The target is the MH1 domain of human SMAD1 (Mothers against decapentaplegic homolog 1): PAVKRLLGWKQGDEEEKWAEKAVDALVKKLKKKKGAMEELEKALSCPGQPSNCVTIPRSLDGRLQVSHRKGLPHVIYCRVWRWPDLQSHHELKPLECCEFPFGSKQKEVCINPYHYKRVESPVLP

The starting design is a 90-residue minibinder: SYKNLSKKEKKPLARILRRIGRRLARRVRRLLDDYGEKLTIYELEDFNYRLDNIRYFLEEVDDADYDDIIDVLEELEQRIVSLVMEKEAQ

The binder's second and third helices face a site made mostly of target loops, including Arg58 to Arg63 and Phe102 to Lys107, along with Lys70, Leu72 and a helix bearing His89 and His90. All structures are computed, and each edit's effect is inferred from those predictions rather than measured.

## Round 1: Y56F

Would Y56F, in the second helix, compromise the binder's hold? Unlikely; the predicted hold tightens greatly, and this becomes the current lead. Tyr56 only grazes the target's Arg58 and Lys107, whereas Phe56 rests against Lys105, Gln106 and Lys107. Shedding the hydroxyl may let the ring settle along the carbon-rich stems of these side chains.

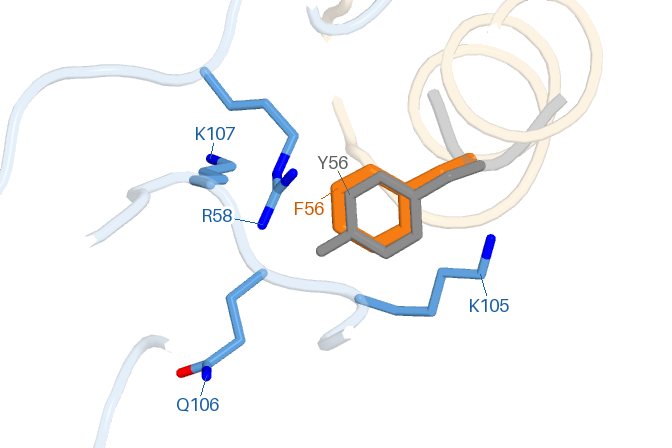
Y56F, with the old side chain gray, the new one orange, and target Arg58, Lys105, Gln106 and Lys107 blue. Each close-up shows one of several predicted models, with close polar atoms joined by dashes; the discussion ignores those that don't recur across predictions.

## Round 2: E45Y

Consider E45Y, earlier in the same helix. Does it raise, lower or preserve binding? It lowers predicted binding sharply and is dropped. Glu45 hydrogen-bonds to target His90, while Tyr45 meets target Leu60 with the binder docked differently. The bulky ring probably fits poorly in the original arrangement.

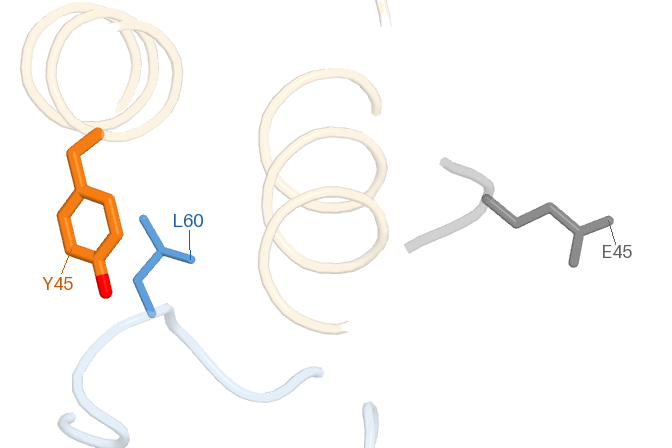
E45Y near target Leu60, with the old binder laid onto the new pose.

## Round 3: F56L

If you tried F56L, what would you anticipate? A steep decline in modelled binding, so Phe56 stays. Leucine keeps the contact with target Lys105 but loses Gln106 and Lys107, and binder Val61 also leaves Lys107. A branched hydrocarbon apparently cannot cover this loop as a flat ring does.

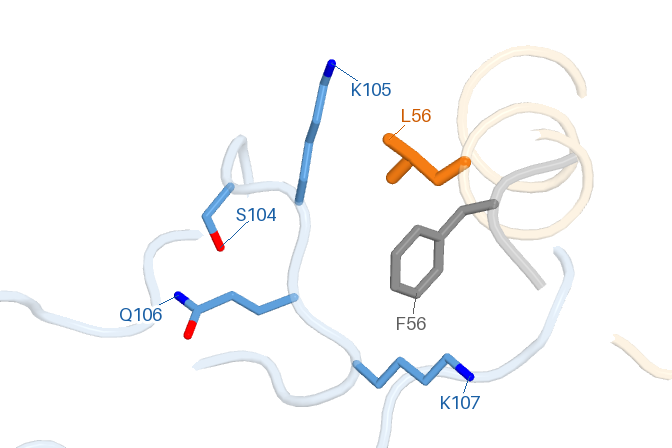
F56L beside target Ser104, Lys105, Gln106 and Lys107.

## Round 4: R50K, N53Y and E75Y

Could R50K and N53Y in the second helix, with E75Y in the third, weaken the interaction? Yes, the prediction is far worse, and none is kept. In the current lead, Arg50 lies against target Asp61 and Arg63, Asn53 touches target Asp61 and Gly62, and Glu75 forms a salt bridge with target Lys70. The variant cannot be placed reliably, and no single edit can be blamed.

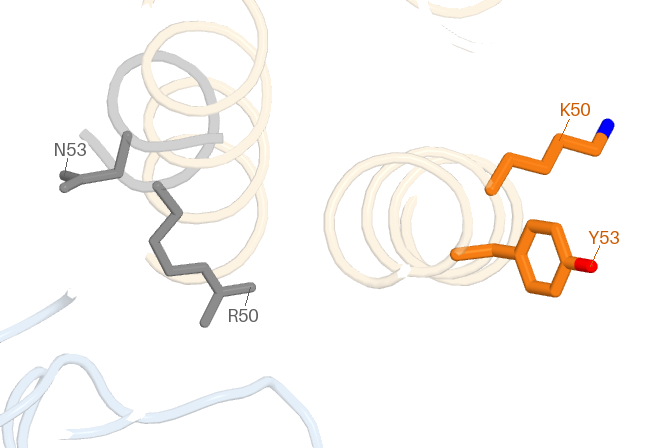
N53Y and R50K, with the old binder laid onto the new pose and no target residue close enough to draw.

## Round 5: F56E

F56E: keep or toss? Toss; computed binding worsens. Glu56 gains a salt bridge with target Arg58 but gives up the packing along Lys105 to Lys107. The charge pair may partly repay the missing ring, which would explain why glutamate costs less than leucine.

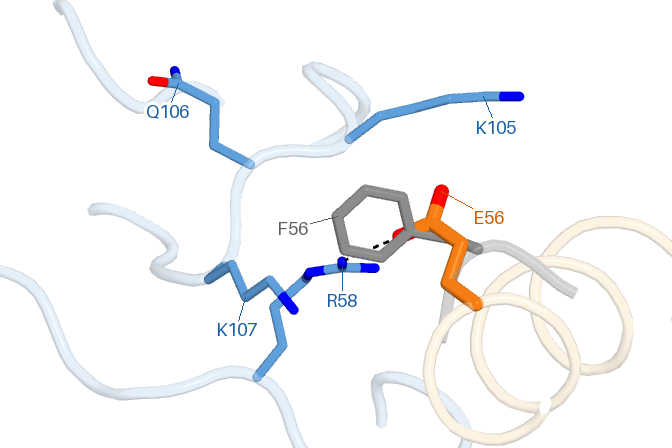
F56E among target Arg58, Lys105, Gln106 and Lys107.

## Round 6: E45K

If we introduced E45K, should we expect the binder to improve? No, expect a decline, so Glu45 stays. Lys45 merely brushes target His90, and the hydrogen bond disappears. Lysine cannot accept a hydrogen bond as glutamate can, which may make it a poorer partner for this histidine.

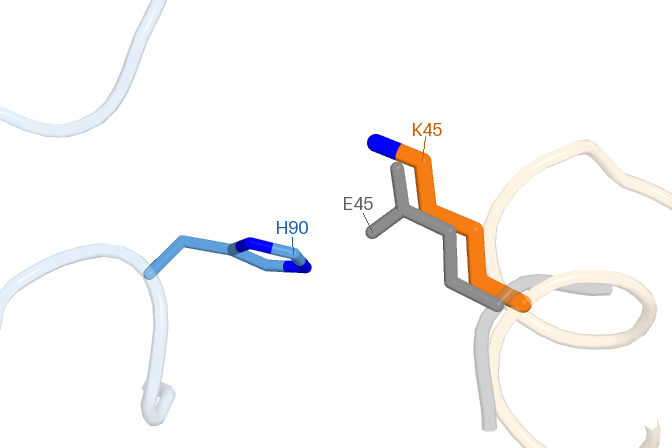
E45K beside target His90.

## Round 7: D52E

Would D52E, midway along the second helix, loosen the hold? Unlikely; the predicted hold stays about the same, and the current lead stands. Asp52 scarcely reaches target Lys105, and Glu52 has no lasting target contact. There seems to be little at stake in lengthening this acidic side chain.

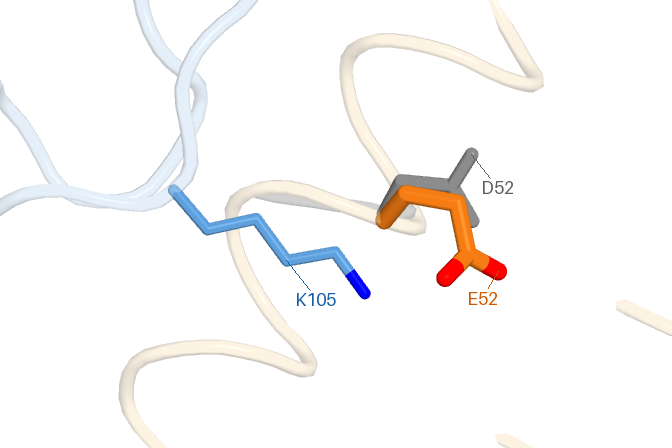
D52E near target Lys105.

## Round 8: F57Y

Consider F57Y, also in the second helix. Does binding rise, fall or hold? It roughly holds in the prediction, and the edit is not adopted. Phe57 covers target Arg58, Ser59 and Leu60, while Tyr57 stays on Leu60 and hydrogen-bonds to the backbone of Arg58. Either ring appears to serve.

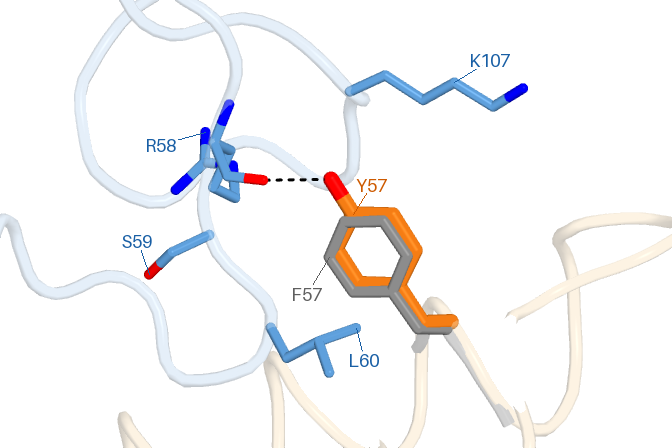
F57Y with target Arg58, Ser59, Leu60 and Lys107.

## Round 9: N53I

If you tried N53I, what outcome would you anticipate? A decline in computed binding, so Asn53 remains. Isoleucine keeps the contacts with target Asp61 and Gly62 and adds Arg58, but binder Arg50 slips off Asp61 and binder Phe57 off target Ser59. A branched, nonpolar side chain may disturb how its neighbours sit on this largely polar loop.

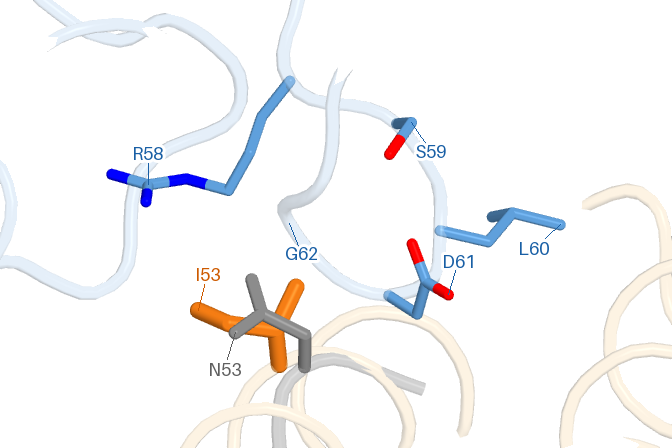
N53I against the target loop from Arg58 to Gly62.

## Round 10: I69L

Could I69L, in the third helix, weaken the interaction? Yes, it is predicted to, and it is set aside. Both side chains touch target Leu60, but with Leu69, binder Val72 loses its own contact there. Moving the branch point probably spoils the fit around Leu60.

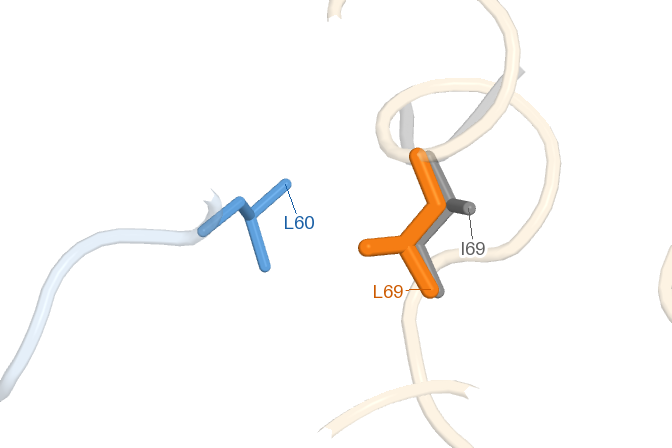
I69L beside target Leu60.

## Round 11: V72R

V72R, one turn farther along: keep or toss? Toss; modelled binding is far worse. Val72 nestles against target Leu60 and Asp61, whereas the arginine variant has no dependable docking. Although Asp61 offers an opposite charge, a long, charged side chain probably does not fit beside Leu60.

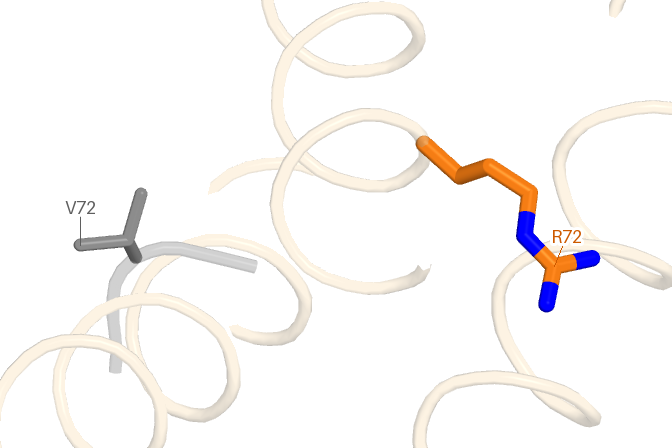
V72R, with the old binder laid onto the new pose and no target residue near enough to show.

## Round 12: I41R, F57Y and V72A

If we introduced I41R, F57Y and V72A together, should we expect improvement? No, expect a large decline, and all are dropped. In the current lead, Ile41 has no steady target contact, while Phe57 and Val72 both meet target Leu60. The variant's placement is too uncertain to assign contacts. F57Y alone is tolerated, so suspicion falls on the smaller Ala72, the charged Arg41 or the combination.

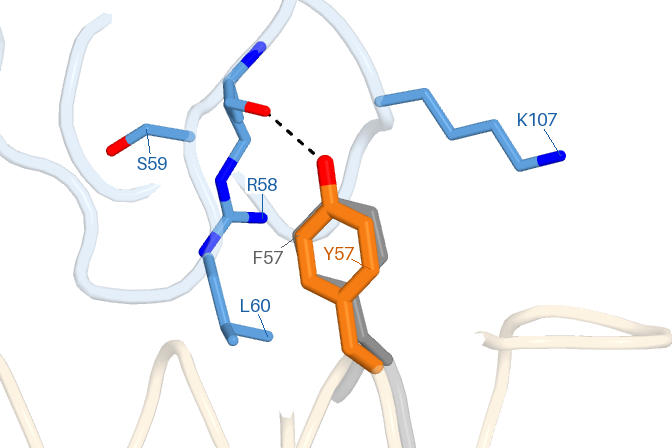
F57Y with target Arg58, Ser59, Leu60 and Lys107.

## Round 13: I69V

Would I69V compromise the hold? Yes, the predicted hold weakens, so Ile69 stays. Val69 still reaches target Leu60, while binder Tyr42 shifts from target His90 and Leu124 to Ser88. These contacts do not clearly explain the loss, but with leucine also worse, isoleucine's exact shape seems to matter.

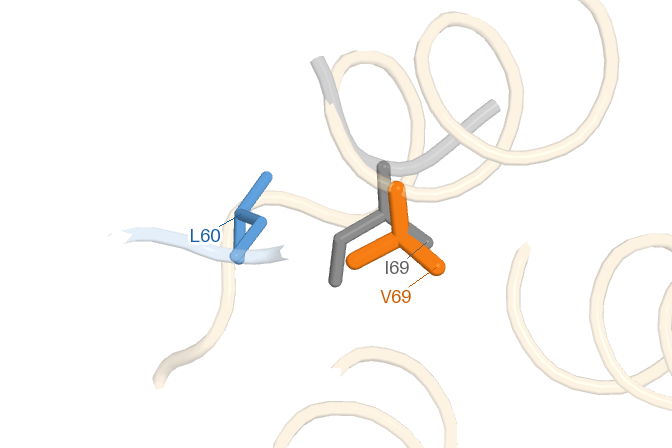
I69V beside target Leu60.

## Round 14: Y42S

Consider Y42S, early in the second helix. Does it raise, lower or preserve binding? It roughly preserves modelled binding, and the current lead is unchanged. Tyr42 leans on target His90 and Leu124 and hydrogen-bonds to Ser121, while Ser42 keeps none of these contacts. They appear dispensable.

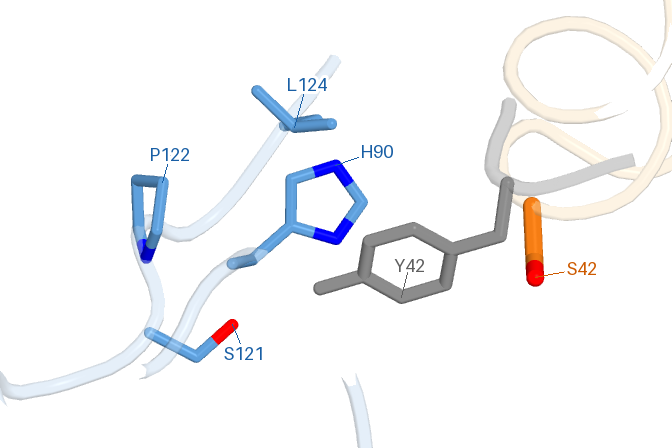
Y42S with target His90, Ser121, Pro122 and Leu124.

## Round 15: D46M

If you tried D46M, in the second helix, what would you anticipate? A slight improvement in predicted binding, enough to make it the current lead. Asp46 has no stable target partner, whereas Met46 reaches target Leu72, and binder Arg50 gains a salt bridge with target Asp61. A flexible, nonpolar side chain plausibly suits the leucine better than a short acid does.

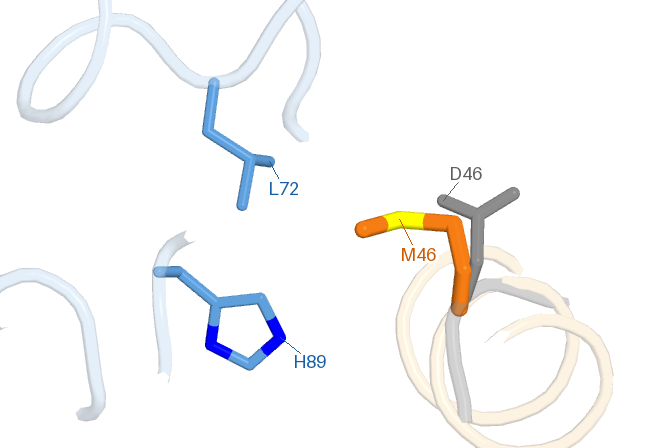
D46M near target Leu72 and His89.

## Round 16: A14G, E45S and R79D

Could A14G, E45S and R79D, one in each helix, weaken the interaction? Unlikely; they are predicted to strengthen it, and all are carried forward. Ser45 keeps the hydrogen bond to target His90 with a shorter side chain. Binder position 14 has no steady target contact either way, and Asp79 skims target Arg63 where Arg79 had no lasting partner. Binder Ile41 also gains contact with target Val123, and binder Tyr42 moves from His90 to Ser88. The credit cannot be divided among the edits.

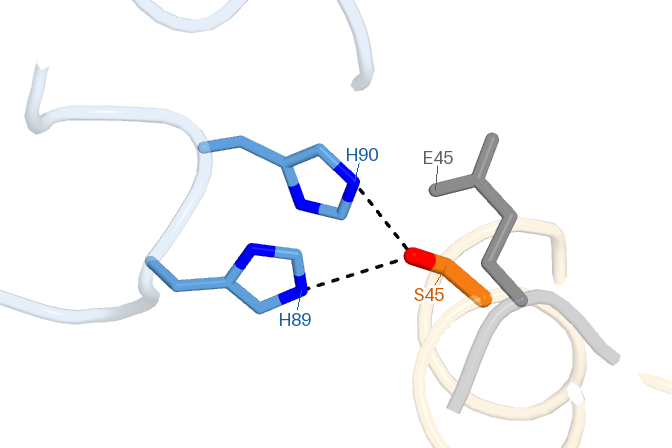
E45S beside target His89 and His90.

## What does this target want?

The best design carries A14G, E45S, D46M, Y56F and R79D, and its confidently modelled interface ranks far above the start: SYKNLSKKEKKPLGRILRRIGRRLARRVRRLLDDYGEKLTIYELSMFNYRLDNIRFFLEEVDDADYDDIIDVLEELEQDIVSLVMEKEAQ

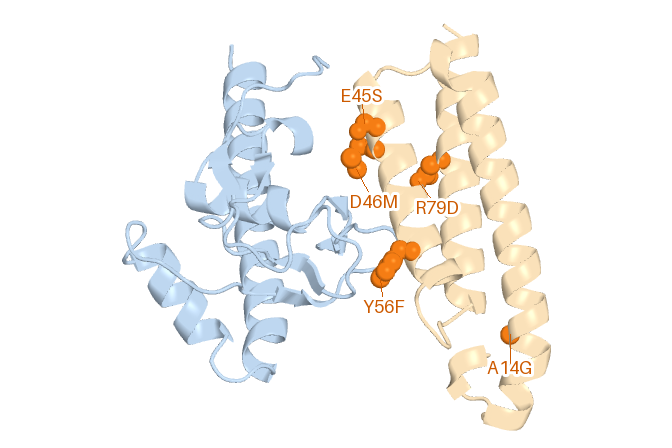
The whole final complex, with the target pale blue, the binder pale orange and side chains that differ from the start as orange spheres.

The predictions most clearly favor phenylalanine at binder position 56, against the target loop around Lys105. They also favor a nonpolar surround for target Leu60, built from binder Ile69, Val72 and an aromatic ring at 57. Position 45 does best with a hydrogen-bond partner for target His90, such as glutamate or serine, and methionine at 46 adds a little against target Leu72.

Binder Tyr49, Arg50, Asn53 and Ile54 line the target's Arg58 to Arg63 loop, and binder Glu75 pairs with target Arg63 and Lys70. Of these, only Asn53 is tested alone, and it is preferred to isoleucine. Binder positions 42 and 52 tolerate the edits tried.

The predictions argue against tyrosine, leucine or glutamate at 56, tyrosine or lysine at 45, arginine at 72, and even the conservative swaps to leucine or valine at 69.